# Reshaping a minibinder against the ribonuclease P protein

Target, the ribonuclease P protein component of Microcystis aeruginosa: MGLPQIHRLKHRQDFQAVYGTGKRYHGSHLTLISLEDSCPDAPGPSRFGISISKKVSKKAVVRNRLKRQIRAVIRELLPEIAAGWRGIIIIRPGAIECNYEHFLRELKQLLVKANIIHGH

Starting binder, 85 residues: QSFEEMEKDLFEFLADAFDIYEDDPAGLFTVIYLRLRKIKDENGINIVERLINAIISSEEFKKLEEEYGSKPYIYLMIILRILKQ

Folding the sequences together gives this model.
Amino acid sequence: MGLPQIHRLKHRQDFQAVYGTGKRYHGSHLTLISLEDSCPDAPGPSRFGISISKKVSKKAVVRNRLKRQIRAVIRELLPEIAAGWRGIIIIRPGAIECNYEHFLRELKQLLVKANIIHGH
Amino acid sequence: QSFEEMEKDLFEFLADAFDIYEDDPAGLFTVIYLRLRKIKDENGINIVERLINAIISSEEFKKLEEEYGSKPYIYLMIILRILKQ
């Protein structure tokens, strides 16, 4: 159920670079931060990390379950996701009330806004 | 991008950073530094200084300080000092 390794942000420095310099797109329960890779000829697979606001829940079990849901959403969207991007998804307060379909719709909308998914 | 939009974006970034990186002071410093340096590189140091001054005077920042104490102010002042060197 996890996100394949080639689609994961791996290094602390990658998290810091995306978080610090990436462009921010706000949804009601998710924030997307995106940074385009600078390899135009042969872009690698897009990679994603997930952060969660501590205000969502004090319980680690709950926070980890929400992270797994978002990983599953990203995995379903992978066929539509362009290569050459690094992203962080921040799970925000109120997300505990969202189901899988809400997350899928919201994250897809953010990825379209960021030009990571083509909206046609 | 207007000054008011940059100020709102920077404040929202700061609020998120203090929430997400609360237990990681080195990471927190790094991401705030990177964000402010990007603004400096794109807009100049005078814009960074104006943005910081506007933010620290705002009601939203006072609420942030109620939650996190003097850390937001201290990090902003240290990083501004570094960027002005």
């Amino acid at each position: 159920m996890g996100l394949p390794q080639i689609h994961r942000l791996k290094h602390r420095q990658d998290f810091q670079a995306v978080y610090g310099t990436g462009k921010r797109y706000h949804g009601s329960h998710l924030t997307l931060i995106s940074l385009e890779d600078s390899c135009p000829d042969a872009p690698g697979p897009s990679r994603f990390g997930i952060s969660i606001s501590k205000k969502v829940s004090k319980k680690a079990v709950v926070r980890n379950r929400l992270k797994r849901q978002i990983r599953a959403v990203i995995r379903e969207l992978l066929p539509e996701i362009a290569a050459g991007w690094r992203g962080i998804i921040i799970i925000r307060p109120g997300a505990i009330e969202c189901n899988y379909e809400h997350f899928l719709r919201e994250l897809k909308q953010l990825l379209v806004k960021a030009n990571i998914i083509h909206g046609h | 991008q207007s000054f008011e939009e940059m100020e709102k974006d920077l404040f929202e970034f700061l609020a998120d950073a203090f929430d997400i990186y609360e237990d990681d002071p080195a990471g927190l410093f790094t991401v705030i530094y990177l964000r402010l340096r990007k603004i400096k590189d794109e807009n100049g140091i005078n814009i960074v200084e104006r943005l910081i001054n506007a933010i620290i005077s705002s009601e939203e920042f006072k609420k942030l300080e109620e939650e996190y104490g003097s850390k937001p102010y201290i990090y902003l002042m240290i990083i501004l000092r570094i960027l002005k060197q």

The site combines a helical stretch of the target, from Arg12 to Thr21, with strands and loops carrying Arg24, His26, Ser53, Lys54, Lys55 and Arg92. The binder meets it mainly through its first two helices and their connecting loop.

All structures and changes in binding here are predicted, and none is measured. Each step is compared with the reference, meaning the best design so far.

## Step 1: Binder positions 12 and 21

With serine in place of Glu12 and phenylalanine in place of Tyr21, both in helix 1, the design comes out far ahead in the prediction. Glu12 hydrogen-bonds to target His26, whereas serine bonds to target Arg24. The ring at 21 still rests on target Tyr19 and adds target Phe15, so shedding the hydroxyl may suit this aromatic patch. Either swap could drive the gain, and both enter the reference.

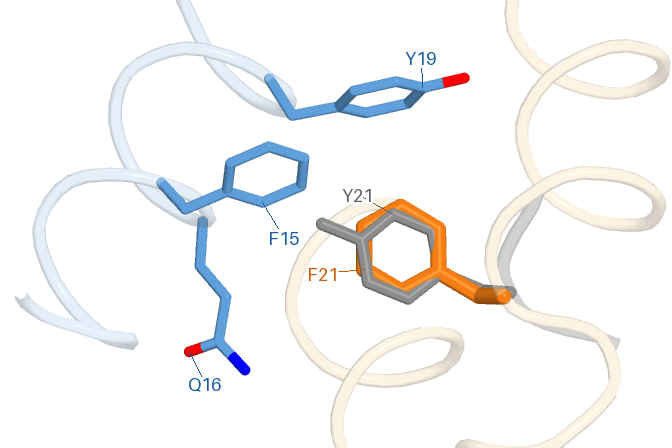
Phenylalanine (new, orange) in place of binder Tyr21 (old, gray), with target Phe15, Gln16 and Tyr19 in blue. Here and below, any dashes link polar atoms that lie close in one sampled model; the text follows the consensus of the predictions, so the two can differ.

## Step 2: Binder positions 9 and 66

Glutamate in place of Asp9 and lysine in place of Glu66 have a positive predicted effect. Either acid at 9 only grazes target Arg24, position 66 has no lasting target contact, and binder Asp16 loses a backbone hydrogen bond to target Tyr19. These contacts leave the gain unexplained. Both swaps are kept.

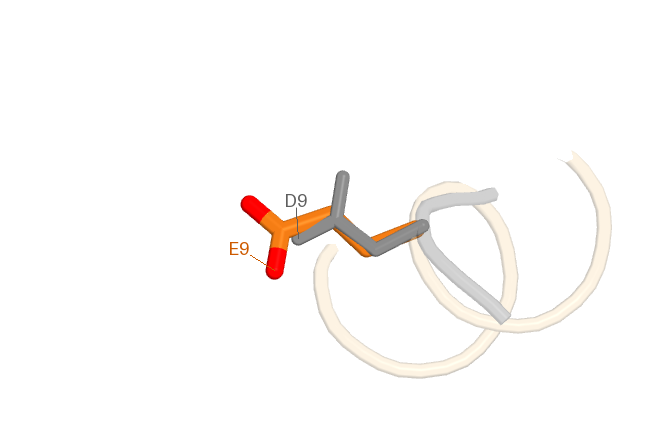
Glutamate in place of binder Asp9, with no target residue near enough to draw.

## Step 3: Binder positions 7 and 78

Alanine in place of Glu7 and threonine in place of Ile78 leave the prediction essentially level. Neither position, in helices 1 and 5 respectively, steadily touches the target before or after. The reference stays.

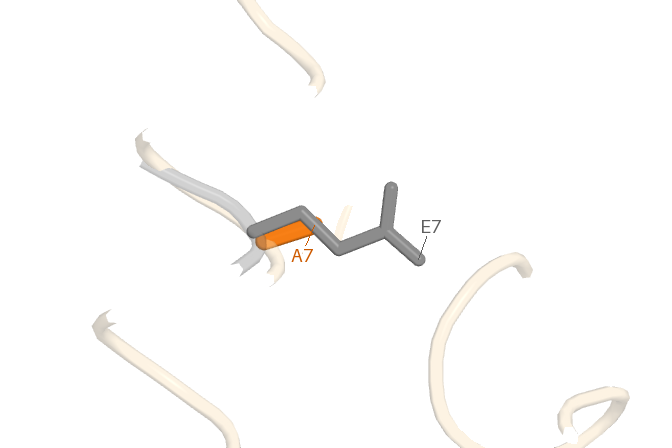
Alanine in place of binder Glu7, with no target residue within drawing range.

## Step 4: Binder positions 9 and 38

With aspartate in place of Glu9 and glutamine in place of Lys38, the design is about as likely to bind, by the model. Glutamine keeps helix 2 against target Thr21 and adds a hydrogen bond to its backbone. Meanwhile, binder positions 9 and 12 both lose touch with target Arg24. These changes may offset each other, and neither swap is kept.

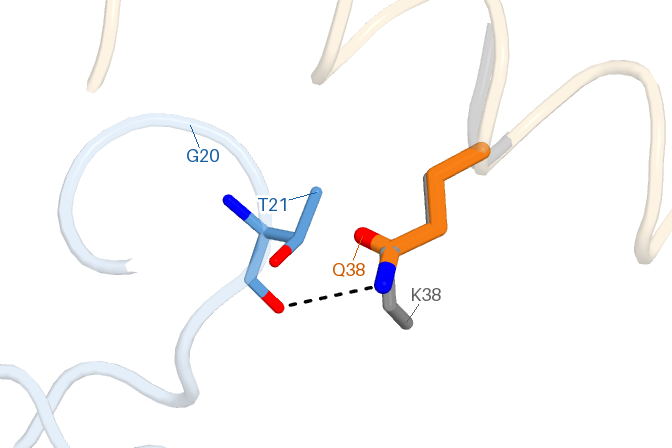
Glutamine in place of binder Lys38, beside target Gly20 and Thr21.

## Step 5: Binder positions 19 and 35

Histidine in place of Asp19 and methionine in place of Arg35 put the design far behind in the prediction. Asp19 hydrogen-bonds to target Ser53 and the Lys54 backbone, while histidine merely leans on target Ser53 and Lys55. Arg35 bonds to the backbone of target Tyr19, Gly20 and Gly22, but methionine has no side-chain donor and only brushes Gly20. Either loss could be costly, and the pair is dropped.

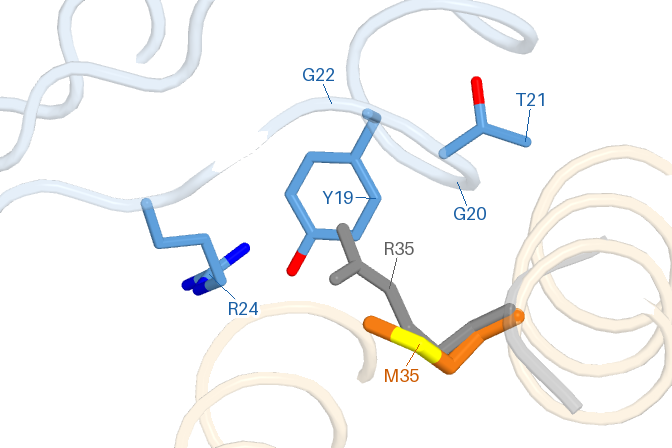
Methionine in place of binder Arg35, near target Tyr19, Gly20, Thr21 and Gly22.

## Step 6: Binder positions 35 and 38

The predicted effect of isoleucine in place of Arg35 and arginine in place of Lys38 is strongly negative. The binder cannot be placed with confidence, so there are no new contacts to interpret. Isoleucine could not reproduce Arg35's hydrogen bonds, a plausible cause, though the second swap may contribute. The reference stands.

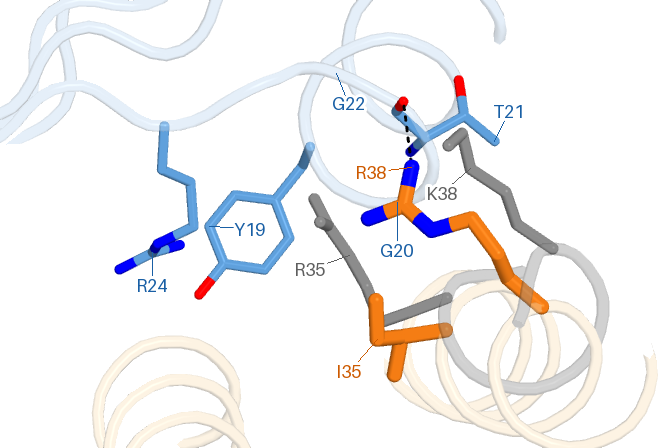
Isoleucine in place of binder Arg35 and arginine in place of Lys38, with target Tyr19 through Gly22 and Arg24.

## Step 7: Binder positions 12 and 22

Glutamate in place of Ser12 and proline in place of Glu22 make the design much less likely to bind, by the model. Serine's bond to target Arg24 gives way to glancing contact with Arg24 and His26, despite glutamate's complementary charge. Position 22 still skims target Lys54, but binder Asp23 loses its salt bridge there, perhaps because proline constrains the loop. Both swaps are discarded.

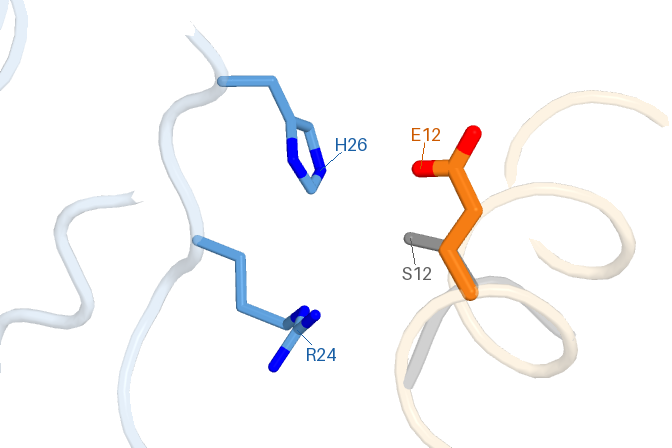
Glutamate in place of binder Ser12, near target Arg24 and His26.

## Step 8: Binder positions 9 and 16

Given aspartate in place of Glu9 and serine in place of Asp16, the design falls behind in the prediction. Serine hydrogen-bonds to target Tyr19 but cannot replace Asp16's salt bridges to target Arg24 and Arg92. Binder positions 9 and 12 also let go of that Arg24. Since Asp9 is part of a neutral pair in step 4, the missing charge at 16 is the likelier cause. Neither swap survives.

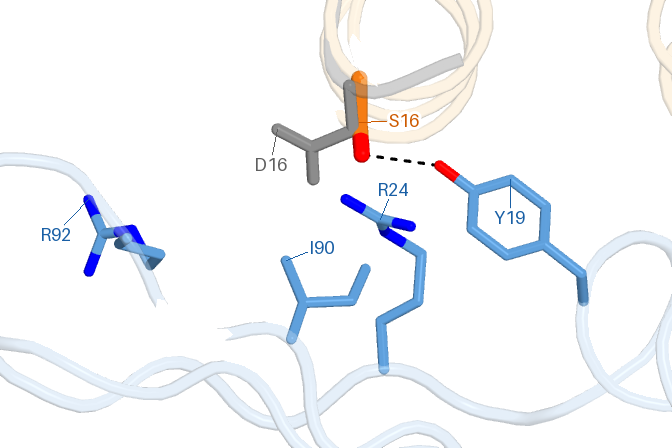
Serine in place of binder Asp16, among target Tyr19, Arg24, Ile90 and Arg92.

## Step 9: Binder positions 13 and 22

Asparagine in place of Phe13 and isoleucine in place of Glu22 have a large negative predicted effect. Phenylalanine lies against target Tyr19, whereas the small, polar asparagine sits against target Arg24. Isoleucine makes no stable target contact, and binder Asp19 and Asp23 lose their links to target Lys54. Lost aromatic packing and a disturbed loop are both possible causes. The reference is unchanged.

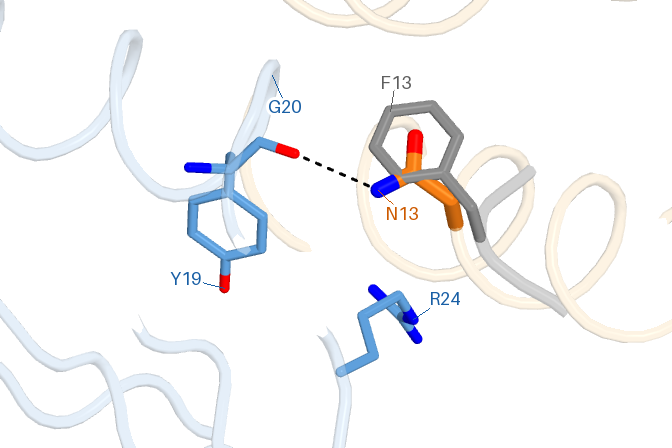
Asparagine in place of binder Phe13, near target Tyr19, Gly20 and Arg24.

## Step 10: Binder positions 12 and 38

With glutamine in place of Ser12 and arginine in place of Lys38, binding is less likely, by the model. Arginine keeps the contact with target Thr21 and adds a bond to its backbone. Glutamine loses serine's bond to target Arg24, only brushing it, His26 and Arg92. Together with step 7, this suggests that longer side chains fit poorly at 12. The pair is set aside.

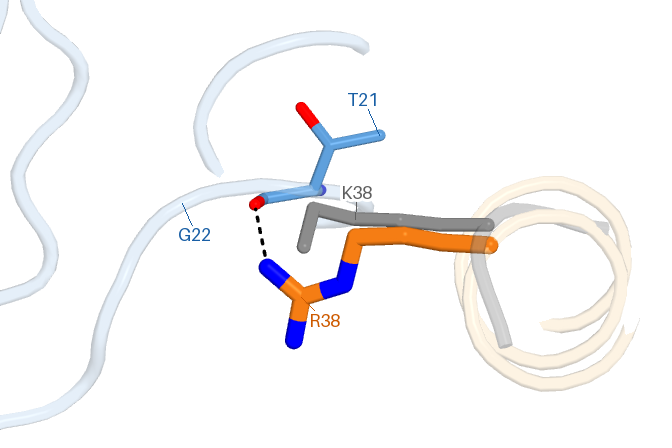
Arginine in place of binder Lys38, beside target Thr21 and Gly22.

## Step 11: Binder positions 21 and 68

Leucine in place of Phe21 and phenylalanine in place of Tyr68 come out behind in the prediction. Leucine loses the ring's contacts with target Phe15 and Tyr19, while position 68 has no regular target contact either way. A new salt bridge from binder Glu9 to target Arg24 does not make up the difference. The patch probably favors an aromatic ring's reach, and neither swap is kept.

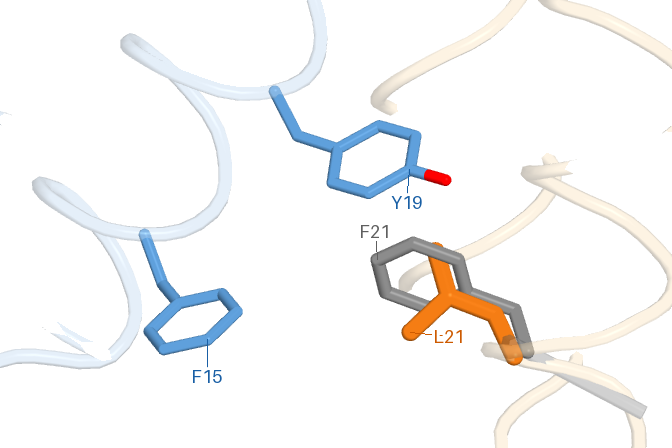
Leucine in place of binder Phe21, with target Phe15 and Tyr19.

## Step 12: Binder positions 21 and 26

Proline in place of Phe21 and leucine in place of Ala26 leave the design far less likely to bind, by the model. No reliable binding arrangement emerges. Proline removes the ring and may distort the end of helix 1, while leucine adds bulk where alanine just reaches target Arg12. Either could be responsible, and the reference holds.

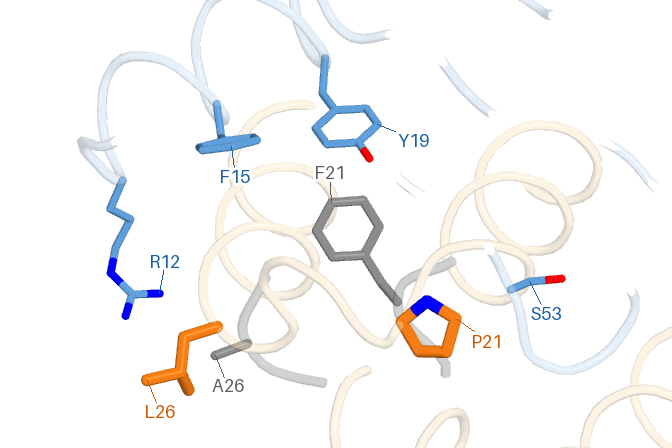
Proline in place of binder Phe21 and leucine in place of Ala26, with target Arg12, Phe15, Tyr19 and Ser53.

## Step 13: Binder positions 19 and 34

For serine in place of both Asp19 and Leu34, the predicted effect is heavily negative. Ser19 keeps a hydrogen bond to target Ser53 but loses the one to the Lys54 backbone, along with a negative charge beside two lysines. Ser34 still touches target Gly20, though it offers less hydrophobic surface than leucine. The two effects cannot be separated, and both swaps are dropped.

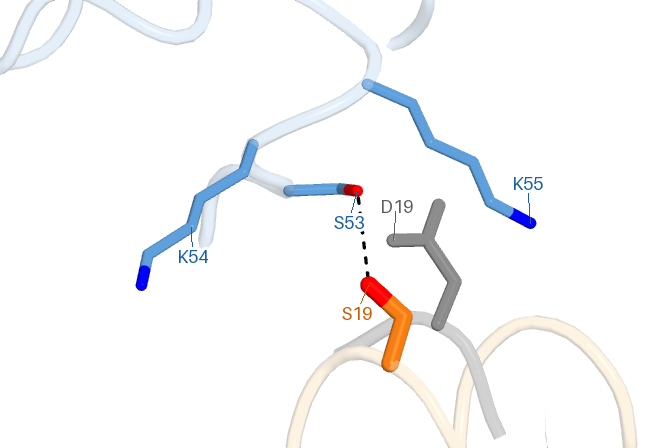
Serine in place of binder Asp19, beside target Ser53, Lys54 and Lys55.

## Step 14: Binder positions 22 and 27

Serine in place of both Glu22 and Gly27 moves the design ahead in the prediction. Glycine hardly reaches target Arg12 and Gln16, whereas serine's hydroxyl can bond to both. Position 22 still only skims target Lys54. Binder Asp23 loses its salt bridge to that lysine, but binder Asp19 and Ile20 gain backbone hydrogen bonds to it, and binder Glu9 pairs with target Arg24. Both serines join the reference.

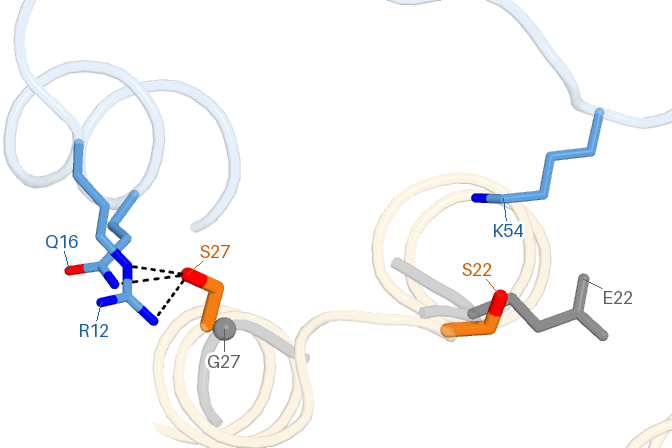
Serine in place of binder Gly27 and Glu22, with target Arg12, Gln16 and Lys54.

## Step 15: Binder positions 9 and 35

Aspartate in place of Glu9 and tyrosine in place of Arg35 have a negative predicted effect. The shorter acid loses Glu9's links to target Arg24 and His26. Tyrosine only grazes target Gly20, giving up arginine's bonds to the backbone of target Tyr19, Gly20 and Gly22. This echoes step 5, although Glu9 now has contacts worth losing too. The reference stays.

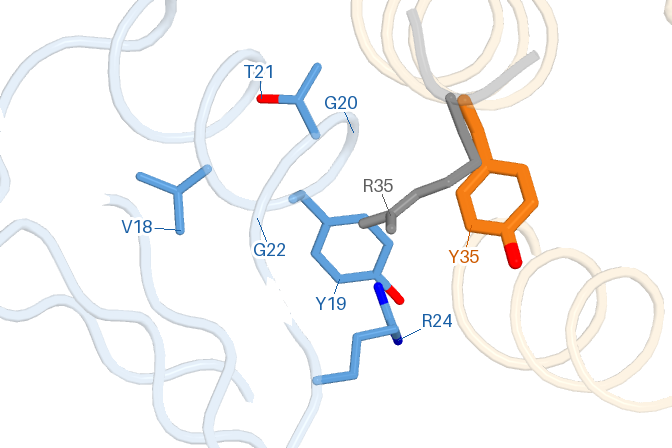
Tyrosine in place of binder Arg35, near target Val18 through Gly22 and Arg24.

## Step 16: Binder positions 23 and 27

With asparagine in place of Asp23 and glycine in place of Ser27, the prediction hardly moves. Position 23 remains at the fringe of target Lys54, and glycine gives up the hydrogen bonds to target Arg12 and Gln16. Those bonds may therefore be a minor part of the gain in step 14, unless asparagine compensates. Neither swap is adopted.

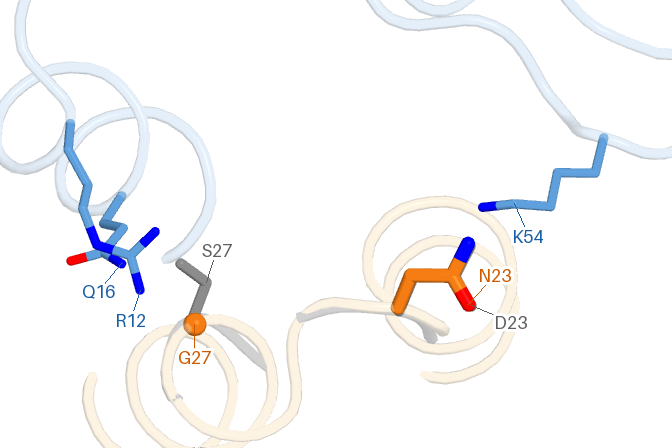
Glycine in place of binder Ser27 and asparagine in place of Asp23, with target Arg12, Gln16 and Lys54.

## Step 17: Binder positions 16 and 67

Glutamate in place of Asp16 and valine in place of Glu67 come out roughly even in the prediction. Glu16 keeps the salt bridge to target Arg24, loses the one to Arg92 and adds a hydrogen bond to target Tyr19. Valine forfeits helix 4's salt bridge to target Lys55. Binder Glu9 and Ser12 lose their polar contacts, but added packing from binder Phe13, Ile20 and Phe21 may balance this. The reference is retained.

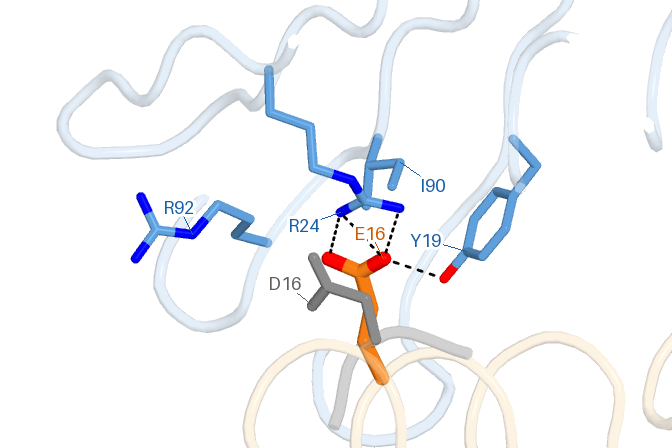
Glutamate in place of binder Asp16, among target Tyr19, Arg24, Ile90 and Arg92.

## The resulting design

The best design is the reference from step 14, carrying Glu9, Ser12, Phe21, Ser22, Ser27 and Lys66. It is far more likely to bind than the start, by the model, and its interface is confidently predicted.

Final sequence: QSFEEMEKELFSFLADAFDIFSDDPASLFTVIYLRLRKIKDENGINIVERLINAIISSEEFKKLEKEYGSKPYIYLMIILRILKQ

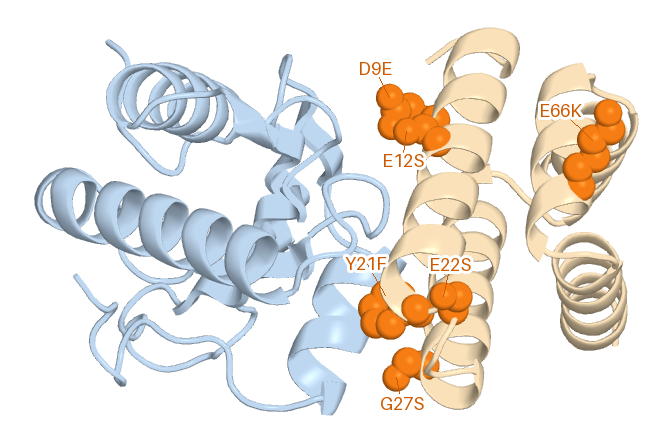
The final complex, with the target pale blue, the binder pale orange and side chains that differ from the start as orange spheres.

## What this target wants

Because every swap comes with a partner, these preferences are inferences. The predictions favor arginine at binder position 35 to hydrogen-bond to the target backbone around Gly20, and aspartate at 19 for target Ser53 and Lys54. Facing target Arg24, they favor an acid at binder position 16 and a small serine at 12, with Glu9 alongside.

Around target Tyr19 and Gly20, the preference is for hydrophobic packing: phenylalanine at binder positions 13 and 21, supported by Ile20, Val31 and Leu34. Serine suits binder positions 22 and 27, though the bonds from 27 look dispensable, as does binder Glu67's salt bridge.

The predictions argue against replacing the binder's Arg35 or Asp19, removing the charge at 16, lengthening the side chain at 12, giving up the rings at 13 and 21, or putting proline at 21 or 22.